Sequence changes in a minibinder against A-type ATP synthase subunit E

The target is subunit E of the A-type ATP synthase from Methanomicrobiales.

Target sequence: MGLEKLVKDIREKAKAEAEKLHAEAKADSDLILAAAGKRSDAIKLTAEEEVTKQASHIVSQEVAAANLLVKRELLNTQKALLDLVYENTRKEIAALPESFHKDAIRKLLSEAKKEIPAGTIFCNARDLAAAKALVAEAEFGKFKVGTPVDIDGGIIIEGEGAALQIDYSYRTFLAKVWESGLKDASDILFG

Starting binder sequence: RSLAEMSDEEFVRFVRRAFNDDPERLSRRIIAGAAARYRSPDGGSPRLARRVLIALFVRELARQ

The predicted pose of the binder on its target:
């Protein structure tokens, strides 16, 4: 029975070598798959990080653009409200009693006389009768009333020979007040 | 009372009297109007802004 034991030993050695080769091939295959999986995971992680960075940048840009649009619309609305306040102020000044406009022309002519002692005054059609009455007074006897001009109120004074002119129209004073008072009006409206 | 709280007739009378007699009265009411805005929860108004501008305009005329 020595020959049967020898054949069995050869078969067991061959089976063990085959099992070893199969185990090594599986181990090599598992290493290749594991390395491929690690590279796949790294590619996915890098791609996810890049997408996240790009998405964050796009969102930041869109938020900034939206904030600029909101700011622009706010400023346009504020300008429209200020323009309306200005125009309604002009209307309310014009609606003051005729006695106020006469008193204003008297004050302005009195001040202008210090620099232009004689000449022609120009006012709007509303104030023409008041201006004529004022220049009929002895104090203003060196002045004449010209043809009405398109101003909101007050007077434009022209010296003899048109050498000197003073613009005491309401537009002049309201423009000065608007320049210095725009902050106050804006603070009252929007503050 | 603030500039915004006057009736139209009170406001006209006030600015005429201040123009002829004492333009610095306008300065006090402009300051008081600004202070009333800080005390009022709903202080901002086109009426107050308009009347402040009219008061400043009348004062500028009177200071000539």
């Amino acid at each position: 029975m020595g020959l049967e034991k020898l054949v069995k030993d050869i078969r067991e050695k061959a089976k063990a070598e085959a099992e070893k080769l199969h185990a090594e091939a599986k181990a090599d295959s598992d290493l290749i798959l594991a390395a491929a999986g690690k590279r796949s995971d790294a590619i996915k992680l890098t791609a996810e990080e890049e997408v996240t960075k790009q998405a964050s940048h796009i969102v930041s840009q869109e938020v900034a653009a939206a904030n600029l649009l909101v700011k622009r619309e706010l400023l346009n609305t504020q300008k429209a409200l200020l323009d309306l306040v200005y125009e309604n102020t002009r209307k309310e000044i014009a609606a003051l009693p005729e006695s106020f406009h006469k008193d204003a022309i008297r004050k302005l002519l009195s001040e202008a006389k210090k620099e232009i002692p004689a000449g022609t005054i120009f006012c709007n059609a509303r104030d023409l009768a008041a201006a004529k009455a004022l220049v009929a007074e002895a104090e203003f006897g060196k002045f004449k009333v010209g043809t009405p001009v398109d101003i909101d109120g007050g007077i434009i004074i022209e010296g003899e020979g048109a050498a000197l002119q003073i613009d005491y129209s309401y537009r002049t004073f309201l423009a000065k007040v608007w320049e210095s008072g725009l902050k106050d009006a804006s603070d009252i409206l929007f503050g | 009372r603030s500039l915004a709280e006057m009736s139209d007739e009170e406001f006209v009378r006030f600015v005429r009297r201040a123009f002829n007699d004492d333009p610095e009265r306008l300065s006090r009411r402009i300051i008081a109007g600004a202070a009333a805005r800080y005390r009022s929860p709903d202080g901002g108004s086109p009426r107050l802004a308009r009347r402040v501008l009219i008061a400043l305009f009348v004062r500028e005329l009177a200071r000539q």

Every structure and binding outcome described here comes from computation, and none from experiment.

The first step makes the substitutions V12Y/L56M in the binder. V12, in helix 1, rests against target P97, and L56, in helix 3, against target V177. The variant is predicted to bind more tightly and becomes the running best. Y12 extends to target E92 and L96 while keeping P97, and M56 adds target D184. Both longer side chains probably cover surface that their predecessors could not reach, although their contributions cannot be separated.

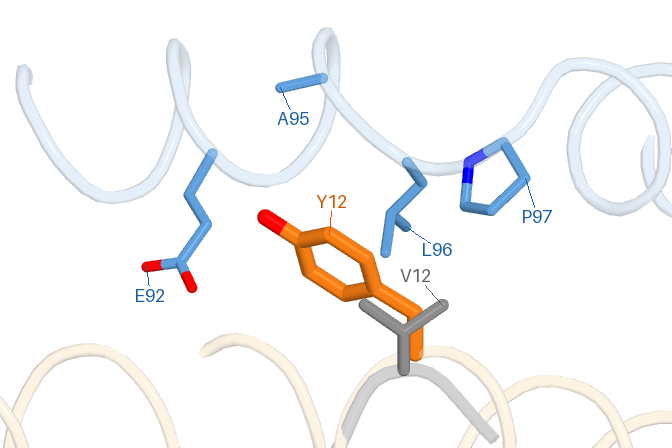
V12Y near target E92, L96 and P97, with the old side chain gray, the new one orange and target residues blue. These views use one predicted model apiece and draw its polar contacts as dashes; the text goes by what most predictions agree on, which may be fewer bonds.

Step 2 tries F11R/P46Y/V58Y. Binder F11 grazes target E92, while P46 and V58, both in helix 3, meet target L189 and F100, respectively. Predicted affinity falls sharply, and the set is discarded. No reliable binding arrangement emerges, so the new contacts are unknown. Two tyrosines may be too bulky for sites that held compact residues.

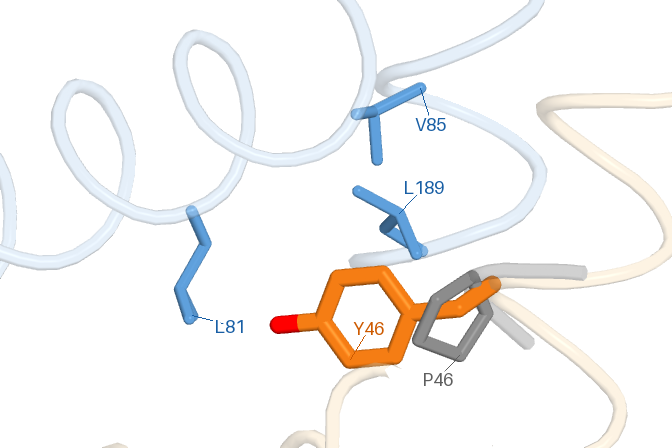
P46Y beside target L81, V85 and L189.

In step 3, F19I/L53I/I54H alters three hydrophobic binder residues. F19 lies across target F100, D103, A104 and K107, L53 touches target W178, and I54 touches target E92 and I93. This variant is predicted to bind far more weakly, and its position on the target is uncertain. Removing a broad ring, moving a side-chain branch and introducing a polar histidine could each spoil the fit.

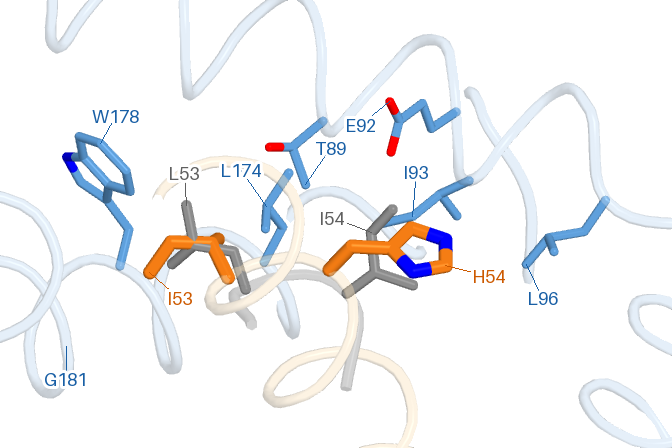
L53I/I54H among target E92, I93 and W178.

Step 4 introduces G33M/R37K/A49W. In binder helix 2, G33 skims target I188 and R37 skims target D187 and G191; A49, in helix 3, sits against target I188 and L189. Predicted binding is greatly reduced. M33 finds no lasting partner, K37 hydrogen-bonds to the backbone of target I188, and W49 adds target L82, V85, W178 and A185. However, binder A34, P46 and M56 lose contacts. The large indole may wedge the neighboring surfaces apart, so a residue that touches more need not improve the whole interface.

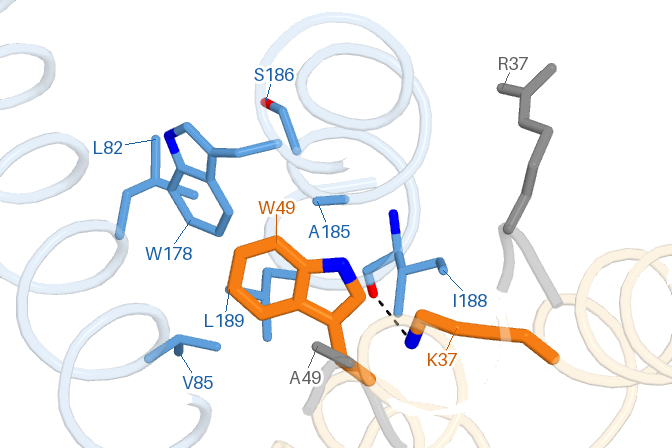
A49W/R37K with target V85, W178, I188 and L189.

Step 5 combines R16Y/R37N/V58L/E60D. Binder R16 hydrogen-bonds to target S99, forms a salt bridge with D103 and, like binder V58, touches target F100. R37 has only glancing contacts, and E60 lies against target F173 and V177. The result is a steep fall in predicted affinity. Y16 keeps F100 and hydrogen-bonds to D103, N37 meets target I188, and L58 stays on F100, but the shorter D60 hardly reaches its partners. Binder Y12 also loses target P97. These shifts suggest a poorer fit, without singling out one substitution.

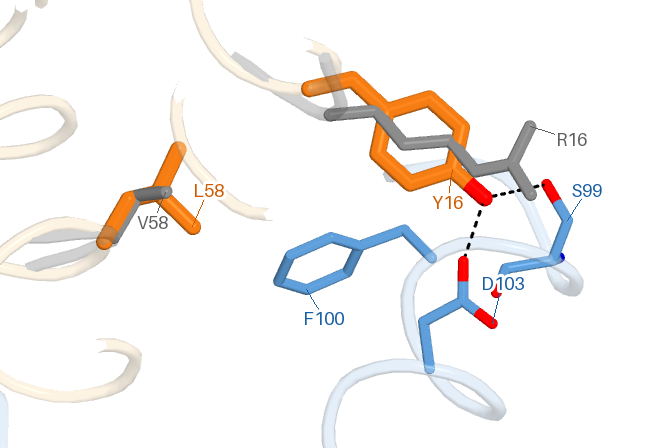
R16Y/V58L near target S99, F100 and D103.

Step 6 is F19H/L61N. Binder F19 covers the target surface from F100 to K107, and L61, in helix 3, nestles among target F100, L108, Y170 and F173. The pair is predicted to bind more weakly. H19 retains the old partners and adds a backbone hydrogen bond with K107, whereas N61 keeps only F173. The likelier cause is the polar asparagine, which is poorly suited to a hydrophobic pocket.

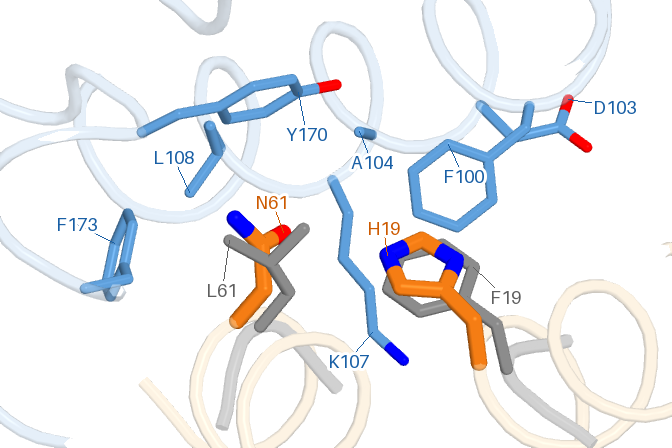
F19H/L61N with target F100, K107, L108, Y170 and F173.

Step 7 places L53K/M56S in binder helix 3, where L53 meets target W178 and M56 spans target V177 and D184. Predicted affinity falls. K53 still touches W178, but S56 reaches only V177, and binder L48 and V52 lose target I188. A new hydrogen bond from binder Q64 to target Y168 evidently does not compensate. Putting a charge and a small hydroxyl group on this hydrophobic face probably loosens its packing.

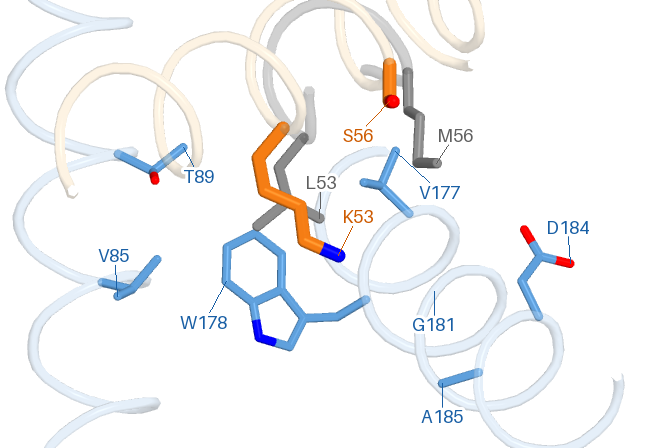
L53K/M56S near target V177, W178 and D184.

Step 8 brings N20R/A34L/S45K/V58A. Binder N20 hydrogen-bonds to target D103, A34 touches target D184, S45 brushes target I188 and L189, and V58 touches target F100. Predicted binding is improved, and all four substitutions enter the running best. R20 makes only light contact with D103, but L34, K45 and the existing R37 now all lean on I188. A58 still meets F100, and binder V15 joins it there. Fuller burial of I188 is a plausible source of the gain, and the smaller alanine may let F100 settle closer.

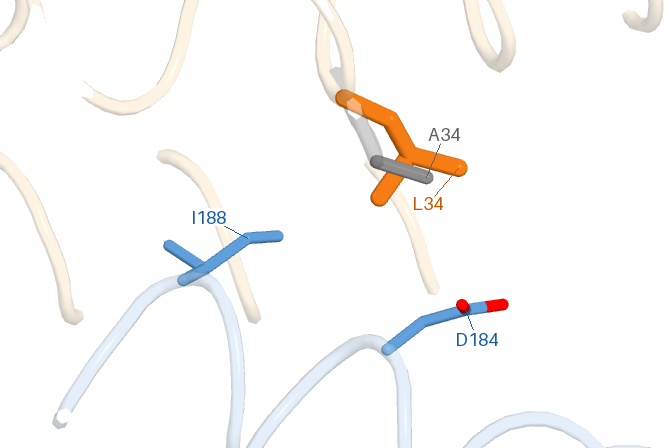
A34L beside target D184 and I188.

Step 9 tests R16Q/F19Y/L34M/E60L. Binder R16 and E60 form salt bridges with target D103 and K176, respectively, F19 covers the patch around target F100, and L34 touches target D184 and I188. The design is predicted to bind much more weakly, and no dependable complex is obtained. Both salt bridges are necessarily removed, but two packing residues change as well, so the cause remains open.

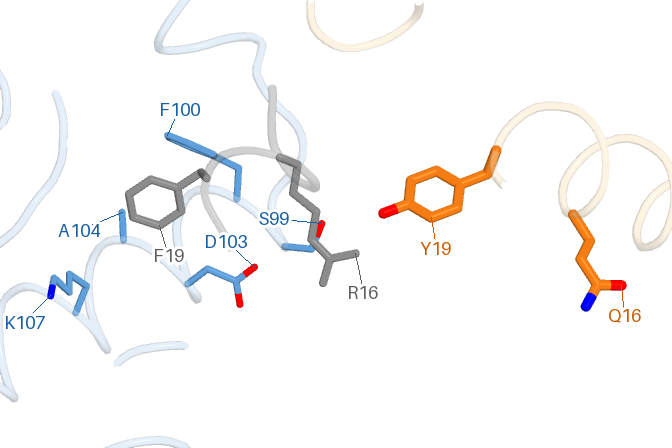
F19Y/R16Q near target F100, D103 and K107, with the variant laid onto the earlier design's pose.

In step 10, R1M/I31P changes the binder's first residue and a position in helix 2, neither of which is in sustained contact with the target. Predicted binding is reduced. The new residues also stay off the target, so contacts offer no explanation. Proline lacks the amide hydrogen needed within a helix, and P31 may distort the support for binder L34 and R37.

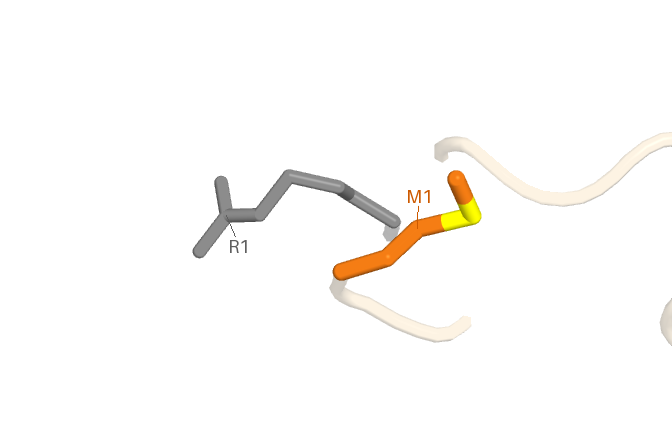
R1M, with no target residue close enough to be drawn.

Step 11 applies F11H/R16Q/R37F/R50N. Binder F11 grazes target E92, R16 engages target S99, F100 and D103, and R37 lies on target D187 and I188. R50 touches target N88 and T89 and forms a salt bridge with E92. Predicted affinity drops substantially. H11 has no persistent partner and F37 moves to target I188 and L189, while Q16 hydrogen-bonds to D103 and N50 to T89 and E92. These neutral groups may be poor replacements for arginine on an acidic surface, though contacts lost by binder Y12, L34 and L48 could also matter.

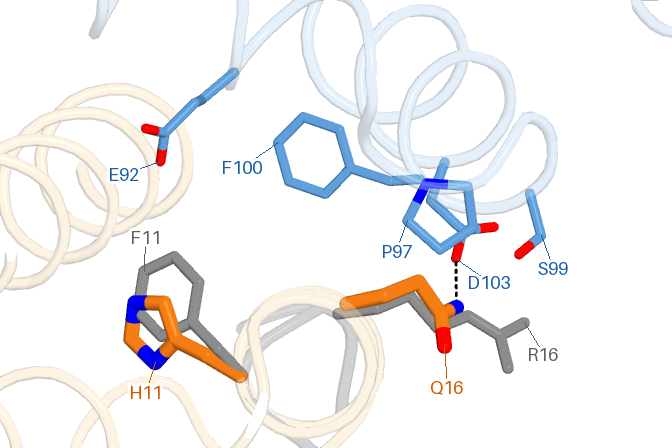
R16Q/F11H near target E92, S99, F100 and D103.

Step 12 makes F11M/L34I/R51N. Of these binder residues, only L34 is well engaged, against target D184 and I188; F11 is marginal to target E92, and R51 has no regular partner. Predicted binding is greatly reduced, with no trustworthy placement of the binder. The original contacts do little to explain so large a loss, which might instead reflect a disturbed binder fold.

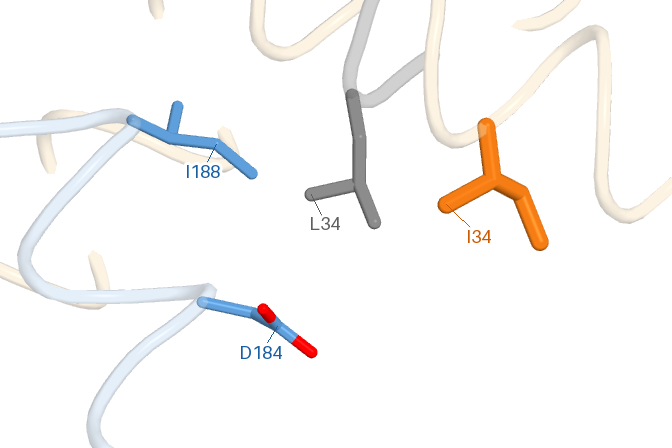
L34I beside target D184 and I188, with the variant laid onto the earlier design's pose.

Step 13 tries Y12E/D21N/L48D/M56R. Binder Y12 hydrogen-bonds to target E92 and covers L96 and P97, L48 touches target I188, M56 touches target V177 and D184, and D21 is free of the target. The variant is predicted to bind far more weakly, and its docking is unresolved. Three packing residues have become charged, which probably makes them costly to bury, and E12 could also repel target E92.

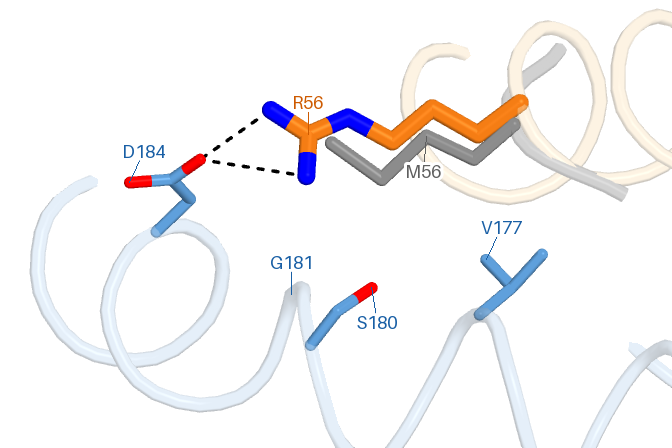
M56R near target V177, S180, G181 and D184.

Step 14 introduces R16T/R29Q/S40V. Binder R16 contacts target S99 and F100 and pairs with D103, whereas R29 in helix 2 and S40 in a loop make no lasting contact. Predicted affinity rises, and this design becomes the running best. T16 touches only F100, and Q29 and V40 remain off the target. The salt bridge at position 16 is therefore dispensable here, and its loss alone is unlikely to explain the earlier declines. The contacts do not account for the gain, which may involve the binder's own conformation.

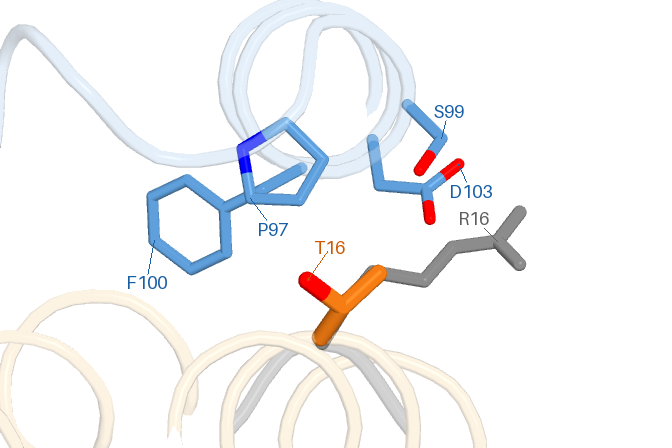
R16T with target S99, F100 and D103.

Step 15 combines R37L/F57W/L61F/A62E. Binder R37 rests on target D187 and I188. F57 is enclosed by target I93, F100, Y170, F173 and L174, L61 adjoins target F100, L108 and F173, and A62 skims target K107. Predicted binding is much reduced, and the binder adopts a different pose. L37 now meets target T89 and E92, W57 exchanges I93 and L174 for A104 and L108, F61 reaches target E111 and Y168, and E62 lies near the like-charged E111. The larger rings may overfill the pocket and displace the binder.

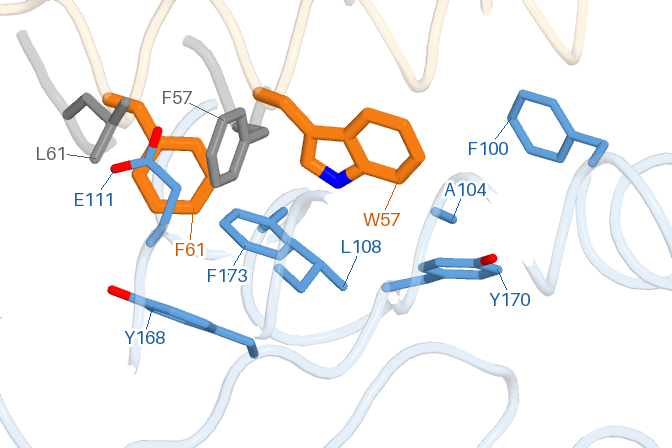
F57W/L61F among target F100, L108, Y170 and F173, with the old binder laid onto the new pose.

Step 16 is Y12F/L61I/A62V. Binder Y12 contacts target E92, L96 and P97, L61 contacts target F100, L108 and F173, and A62 lightly touches target K107. Predicted binding is essentially unchanged, so the running best stands. F12 loses E92 but keeps L96 and P97, I61 trades F100 for target Y170, V62 settles against K107, and binder Q64 hydrogen-bonds to target Y168. These conservative replacements appear to be tolerated, though small gains and losses may cancel.

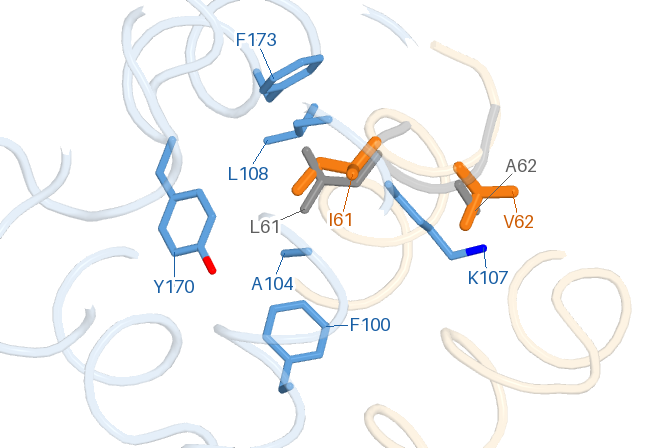
Y12F's companion substitutions L61I/A62V near target K107, L108, Y170 and F173.

The best design overall is that of step 14, carrying V12Y/R16T/N20R/R29Q/A34L/S40V/S45K/L56M/V58A. It is predicted to bind much more tightly than the starting binder, and its interface is modelled with confidence.

Final binder sequence: RSLAEMSDEEFYRFVTRAFRDDPERLSRQIIAGLAARYRVPDGGKPRLARRVLIAMFARELARQ

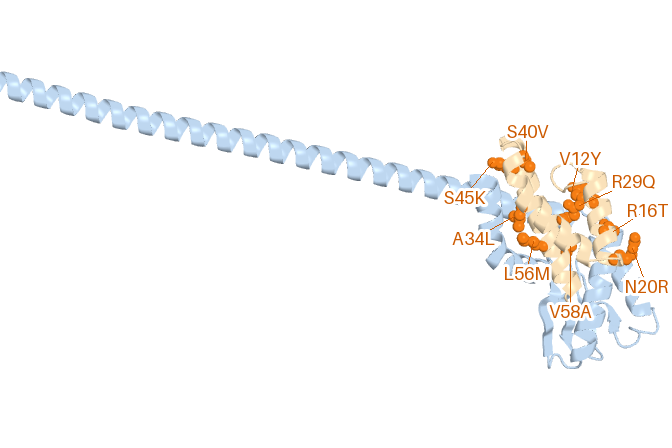
The final complex, with the target pale blue, the binder pale orange and side chains that differ from the start shown as orange spheres.

For this target, the predictions favor closely fitted hydrophobic side chains along binder helix 3. Phenylalanine at 57 and leucine or isoleucine at 61 suit the pocket around target F100, L108, Y170 and F173, with alanine alongside at 58. Binder L53, I54 and M56 continue the packing over target W178, I93 and V177. Around target I188 and L189, the favored arrangement is a small A49 accompanied by L34, P46, L48, V52 and the long side chains of R37 and K45.

In binder helix 1, the predictions favor aromatic rings at 12, over target L96 and P97, and at 19, beside target F100, with threonine serving at 16. Binder R50 and E60 retain salt bridges to target E92 and K176. Best avoided are polar or charged replacements at hydrophobic packing positions, bulky rings at 46, 49 and 58, larger rings at 57 and 61, and proline within helix 2. Because every step changes several residues, these preferences are inferred from combinations and are not established for any single substitution.